The surface this nanobody covered on its target, an Immunity protein 35 domain-containing protein, was mainly an alanine-rich helix and the proline-containing loop leading into it. A methionine sat in the middle of the patch, with acidic residues around the edges. Every structure and binding effect described here was predicted by computation, and none was measured.

Target sequence: MDVHNAAEAETIFRTKFLSTLKHDFVVLETQEHDFGWVFLYTTRRYVETKDPSTLVPGSGPVVVLRNGDVVPLTTSAPPDMAIAAFEADWRKAQGR

Starting nanobody: QVQLQESGGGLVQAGGSLRLSCAASGRTFSLNSMGWFRKAPGKEREFVAAINYALDRIYYADSVKGRFAFSRDNAKNTVYLQMNSLKPEDTAVYYCVAVARVRDSSGKNRPAEYWGQGTQVTVSS

Here is the predicted structure of the unmutated complex.
Amino acid sequence: MDVHNAAEAETIFRTKFLSTLKHDFVVLETQEHDFGWVFLYTTRRYVETKDPSTLVPGSGPVVVLRNGDVVPLTTSAPPDMAIAAFEADWRKAQGR
Amino acid sequence: QVQLQESGGGLVQAGGSLRLSCAASGRTFSLNSMGWFRKAPGKEREFVAAINYALDRIYYADSVKGRFAFSRDNAKNTVYLQMNSLKPEDTAVYYCVAVARVRDSSGKNRPAEYWGQGTQVTVSS
């Protein structure tokens, strides 16, 4: 499957990843990269209330690649560093 | 825009200690996060430790918690990694990494990643 834009990527993110989870999630930020799109997300309730008790632990960045693959990233690192490390590994794989 | 200079690697016996440093220079006011990843032969790149400056929050990989201590000197734009109780499994090239948010020509904020050249840490049994 070829993914051509952020709207297609978000549909994949929602149908392949968010649909497997129990909570009502919303997208906070979408980033476009050479490898595809990164989604940052949280619960709708947190956006509405700012109550930390409504956060879901383990909600790390999720990549949708241009081929439609979905890759959740580590939550042990700051989100921007998880994304940076993924991009570095992706670029290395491109150069073999 | 940002240059990173790592130091402190070397050869040490198991149980020993090393202290890594990474000094950032250039447009450091835009830094959002700074820290280390490591890469060992035959293994995937692994997060080690980092700070997010906006949250003032330090992160550790589970494999190093309790043994490694992250610290910073904001006046020098430098972060440190004190590595204690080193094991042969800690042998790797350690890369300093920094992420900045920069505004592109369209006015949108975009991440910019900077990587050091790496410093070898070798832990002998």

Positions are numbered sequentially along each chain, without an antibody numbering scheme. In the starting model, the binder's framework residues F37, F47 and W115 joined the CDRs in covering the target from S76 to A85, and its R45 formed a salt bridge with target D89. Each mutant was built on the incumbent, meaning the best design up to that point.

The first swap was N to Y at position 32 in CDR1, where the asparagine hydrogen-bonded to target D80. The mutant's predicted affinity for the target decreased. It could not be placed reliably on the target, so losing that hydrogen bond or adding a bulky ring were only possible explanations.

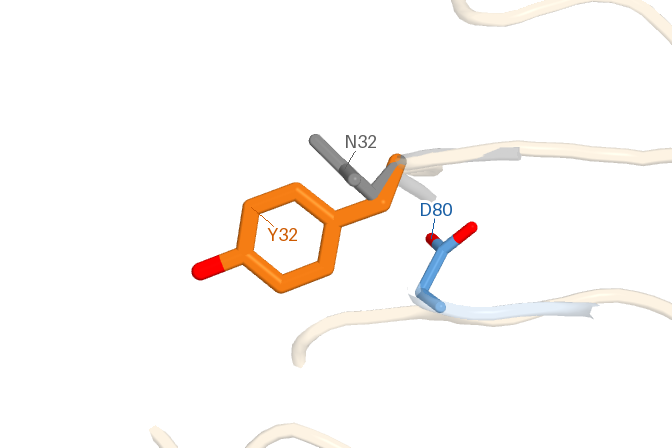
N to Y at position 32 near target D80, with the old side chain gray, the new one orange and target residues blue. Here and below, any dashes link polar atoms that lie close in one sampled model; the description keeps to bonds found in a majority of the models.

Next door came S to K at position 33, where the serine hydrogen-bonded to target D80 and touched M81. Relative to the incumbent, the modelled mutant probably bound worse. Its pose was also uncertain. Lysine complements aspartate in charge, but it may have been too long for a spot reached by a short hydroxyl.

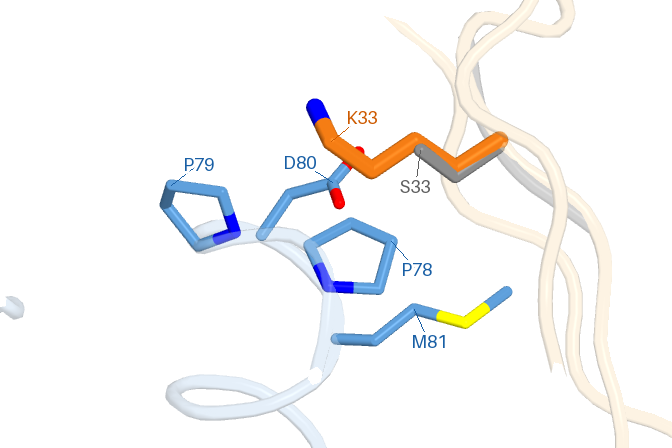
S to K at position 33, with target P78, P79, D80 and M81.

In CDR3, E to L at position 113 replaced a glutamate that rested against target A84, close to the like charge of E87. Against the incumbent, it likely won on predicted binding. Leucine contacted target A84 and A85, and binder F47 gained M81, although binder N32 lost its bond to D80, S33 lost M81 and W115 lost A85. Relief of charge repulsion was a plausible reason, along with a better match to the nonpolar alanines. This mutant became the incumbent.

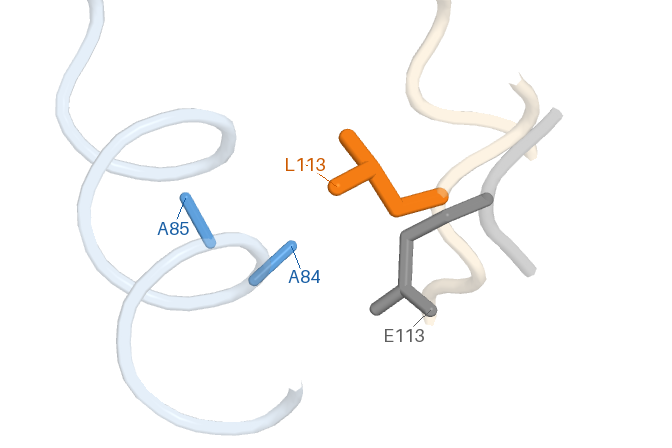
E to L at position 113, with target A84 and A85.

The next mutant carried A to S at position 50 in CDR2, where the alanine lay against target P78 and M81. The change seemed to help computed binding. Serine kept only M81, and the whole binder shifted. Its R45 now touched target A85 and hydrogen-bonded to that residue's backbone, and its P111 reached target H33, while F47 left target S76 and Y59 left S76 and A77. The hydroxyl showed no hydrogen bond to the target, so the benefit may have come from the new seating. The swap was carried forward alongside L113.

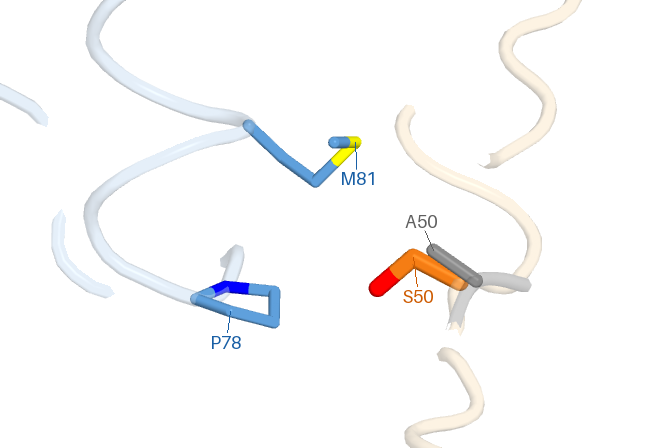
A to S at position 50, with target P78 and M81.

A to Y at position 112 enlarged a CDR3 residue that had no consistent contact with the target. Introduced into this binder, it was a predicted setback for binding. Tyrosine found no lasting partner either, and the neighbouring P111 lost target H33, suggesting that the ring disturbed the loop.

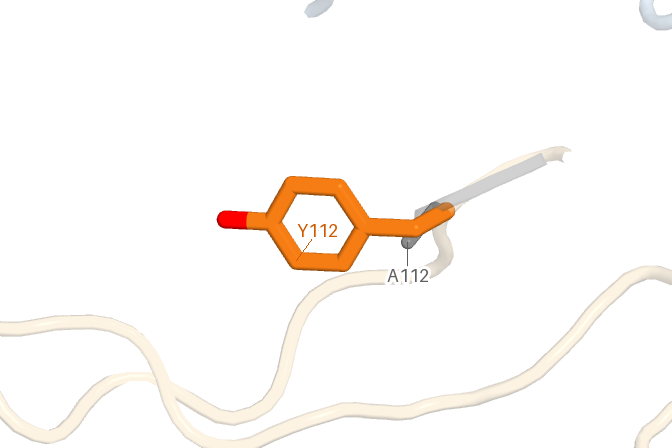
A to Y at position 112, with no target residue near enough to show.

P to L at position 111 replaced the CDR3 proline, which sat against target Q31 and H33. This mutant's modelled affinity decreased. Leucine held H33 and reached I83 and A84, but binder R45 and W115 both lost target A85. Proline's rigid backbone and compact shape may have helped the framework sit properly on the helix.

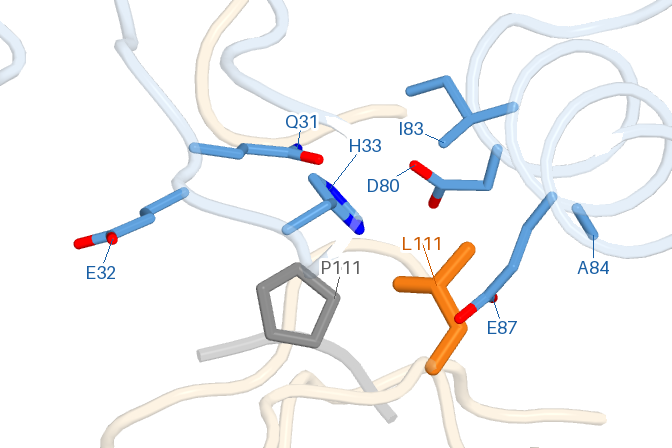
P to L at position 111, with target residues including Q31, H33, I83 and A84.

Back in CDR1, S to I at position 33 removed the hydroxyl that bonded to target D80. Relative to the incumbent, the mutant was predicted to bind far worse. Isoleucine pressed against D80, putting hydrocarbon beside a carboxylate with no hydrogen bond to offer. Together with the lysine result, this suggested a position suited to something short and polar.

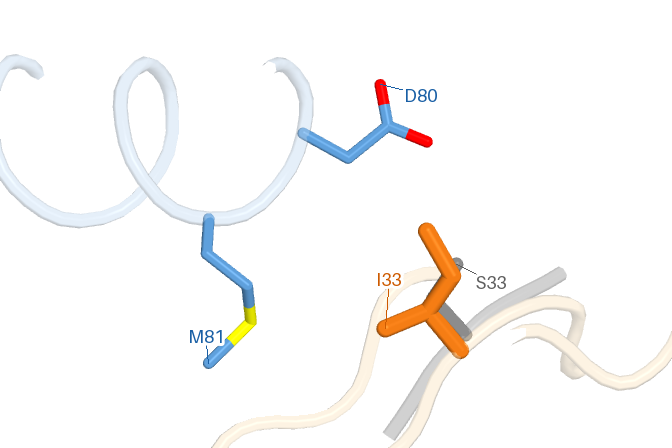
S to I at position 33, with target D80 and M81.

L to A at position 113 trimmed the leucine, which in the incumbent's pose touched target I83, A84 and E87. Against the incumbent, alanine likely won on computed binding. It kept A84, and its backbone hydrogen-bonded to E87. The smaller side chain probably let the main chain approach the helix, which implied that leucine's bulk had not been essential to its advantage over glutamate. The new incumbent carried S50 and A113.

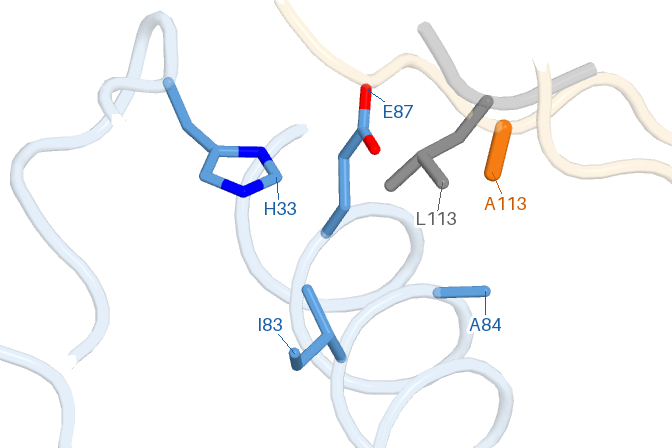
L to A at position 113, with target H33, I83, A84 and E87.

S to P at position 50 altered the CDR2 serine lying against target M81. The change seemed to hurt predicted binding badly. No dependable pose emerged, so there were no contacts to interpret. Proline lacks a backbone NH and restricts the chain, so it may have distorted the strand there.

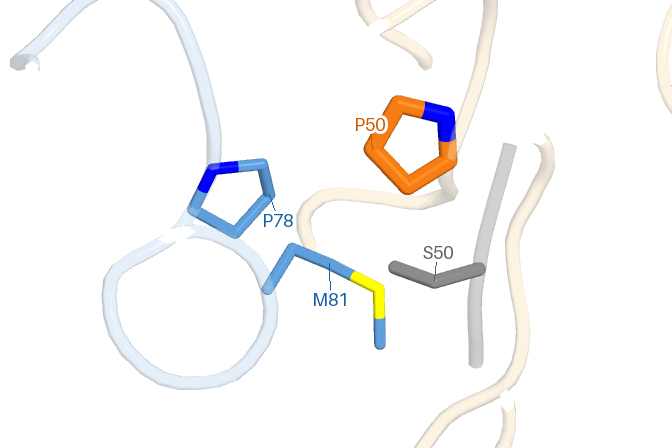
S to P at position 50, with target P78 and M81.

Y to F at position 59 took the hydroxyl off a CDR2 ring that rested on target P78. In this binder, it was a roughly neutral change for modelled binding. Phenylalanine made the same contact, suggesting that the hydroxyl contributed little. The incumbent kept its tyrosine.

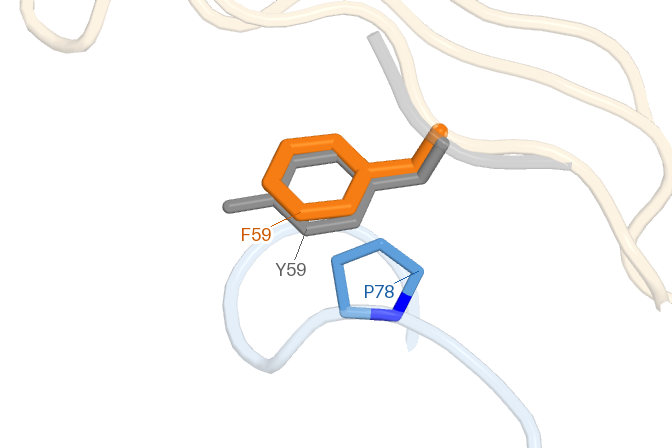
Y to F at position 59, with target P78.

V to Y at position 99 changed a CDR3 valine that only grazed target D80, M81 and A84. The mutant's predicted affinity fell sharply. Tyrosine contacted D80 alone. The valine's light touch apparently did not mean there was room for an aromatic ring.

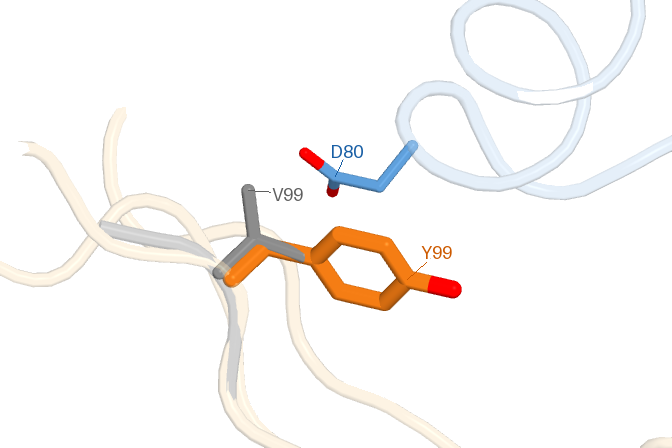
V to Y at position 99, with target D80.

V to I at position 99 added just one carbon to the same valine, loosely set against target D80, M81 and A84. Relative to the incumbent, it probably bound worse in the prediction. Isoleucine made firmer contact with D80 and M81, but binder P111 lost target H33. Extra volume here may have displaced CDR3, consistent with the heavier penalty for tyrosine.

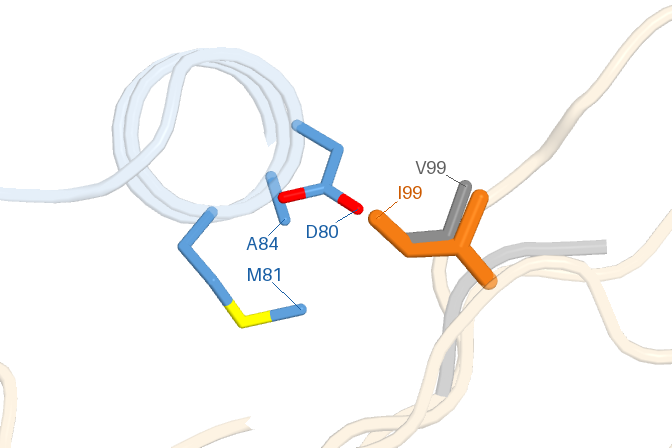
V to I at position 99, with target D80, M81 and A84.

Then came A to N at position 112, where the alanine by now just brushed target E87. Against the incumbent, it likely tied on predicted binding. Asparagine only skimmed target E87 and R91, apparently too peripheral to add anything and easier to accommodate than tyrosine. The swap was not kept.

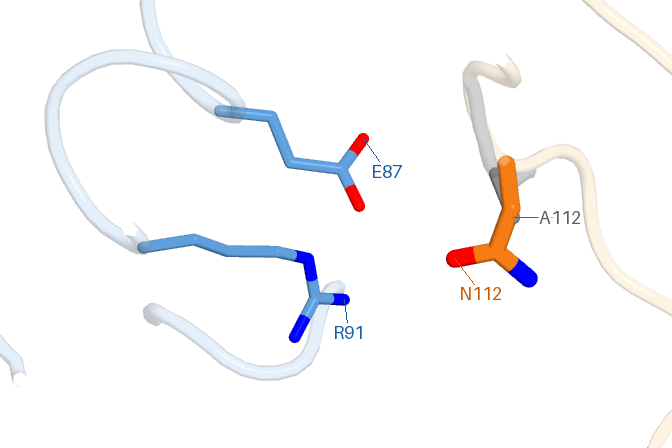
A to N at position 112, with target E87 and R91.

S to L at position 50 put a larger, nonpolar side chain where serine touched target M81. The change seemed to do considerable harm to computed binding. Leucine contacted both P78 and M81, but over in CDR3, binder R110 lost its packing and salt bridge with target E32. The added bulk may have changed how the binder sat, at the expense of the far edge of the interface.

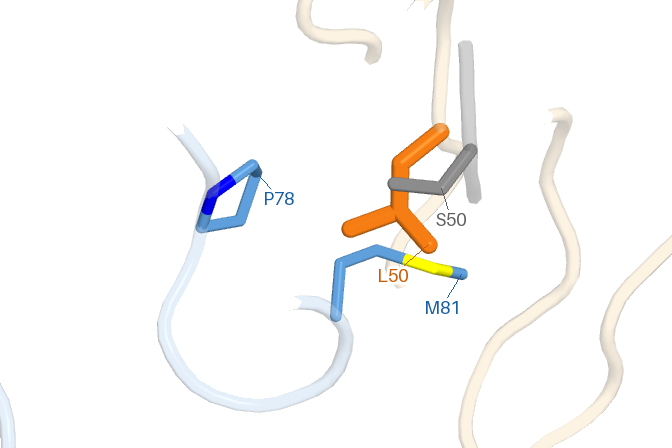
S to L at position 50, with target P78 and M81.

G to P at position 35 replaced a CDR1 glycine in faint contact with target M81. Introduced into this binder, it was a major setback for predicted binding. The model gave no trustworthy placement. A proline ring could have disrupted the strand or taken up space that M81 needed, though neither could be confirmed from contacts.

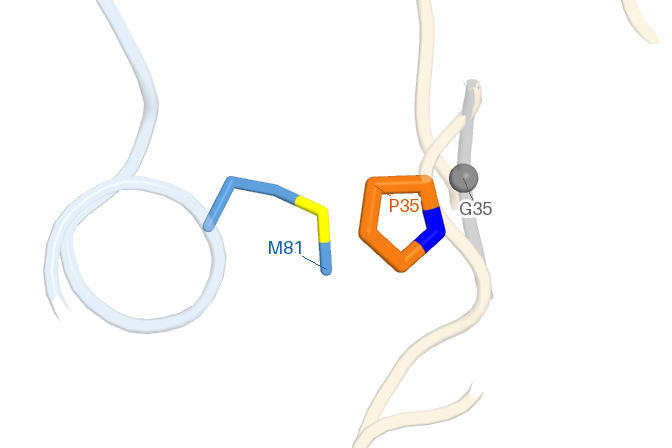
G to P at position 35, with target M81.

D to N at position 104 removed a negative charge from a part of CDR3 that made no sustained target contact. The mutant's predicted affinity was about maintained. Asparagine also stayed clear of the target. Elsewhere, binder R110 moved away from the like charge of target R66, and binder A113 lost its backbone bond to E87. Those changes may have been small or offsetting, and the incumbent stayed as it was.

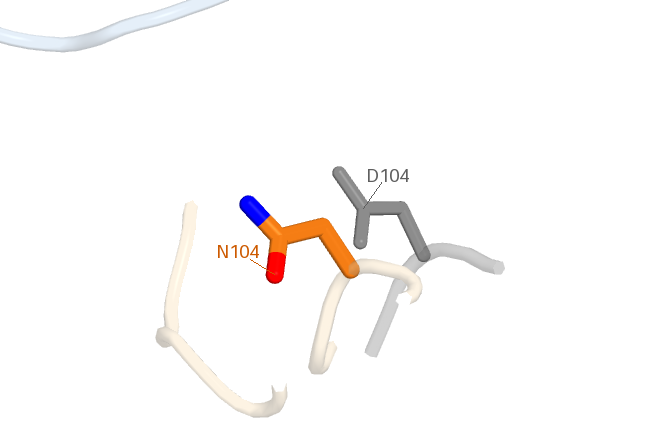
D to N at position 104, with no target residue near enough to show.

A to K at position 113 replaced the alanine that touched target A84 and bonded through its backbone to E87. Relative to the incumbent, the modelled mutant probably bound worse. Lysine lay against A84 and E87, formed a salt bridge with E87 and hydrogen-bonded to target H33. However, the backbone bond was gone, and binder R45 lost its packing against target A85. The new polar contacts may not have repaid the cost of fitting and desolvating a long, charged side chain.

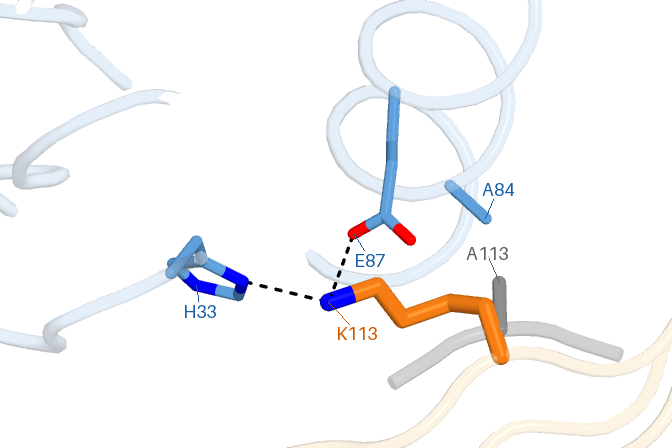
A to K at position 113, with target H33, A84 and E87.

R to K at position 110 changed a CDR3 arginine that touched target E32 and H33, formed salt bridges with E32 and D34, and sat near the positive R66. Against the incumbent, lysine likely tied on computed binding. It retained only the packing against E32. Relief from R66 may have balanced the lost salt bridges, or those bridges may have been worth little. Arginine stayed.

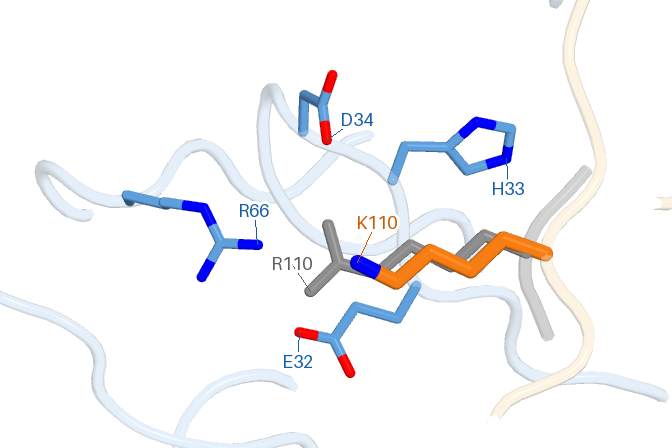
R to K at position 110, with target E32, H33, D34 and R66.

The best design overall carried A to S at position 50 and E to A at position 113, the latter reached by way of leucine. It was predicted to bind far better than the starting nanobody, and its interface was modelled with confidence.

Final sequence: QVQLQESGGGLVQAGGSLRLSCAASGRTFSLNSMGWFRKAPGKEREFVASINYALDRIYYADSVKGRFAFSRDNAKNTVYLQMNSLKPEDTAVYYCVAVARVRDSSGKNRPAAYWGQGTQVTVSS

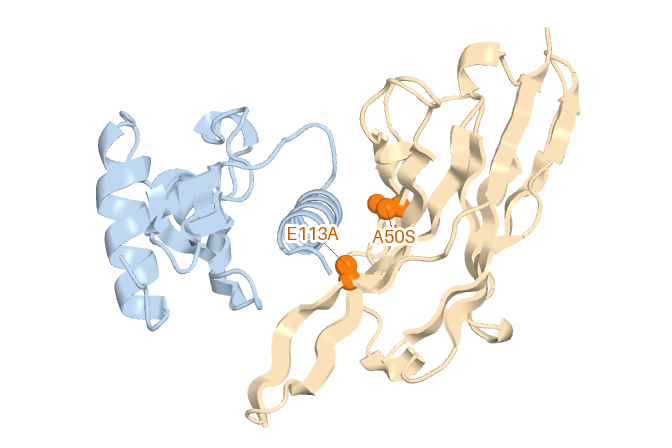
The whole final complex, with the target pale blue, the binder pale orange and the changed side chains, S50 and A113, as orange spheres.

For this target, the predictions favored a close-fitting, largely nonpolar face over the helix and its preceding loop. Binder F37, F47, S50 and V97 surrounded target M81, W115 covered target A84, A85 and A88, and F47 and Y59 met target P78, with phenylalanine serving about as well at 59. Polar groups handled the acidic rim: binder S33 and N52 bonded to target D80, R45 paired with D89, and K108 and R110 paired with E32, although lysine was tolerated at 110. Positions 37, 45, 47, 52, 97, 108 and 115 were never swapped, so their roles rested on modelled contacts alone.

The clearest predicted preference was for small side chains where the binder met the helix: serine at 33 and 50, glycine at 35, valine over larger residues at 99, and alanine at 113, with proline retained at 111 against target Q31 and H33. The predictions argued against an acid at 113 beside target E87, proline at 35 or 50, tyrosine at 32 or 112, and extra bulk at 33, 50, 99 or 113, even when the larger residue made new contacts of its own.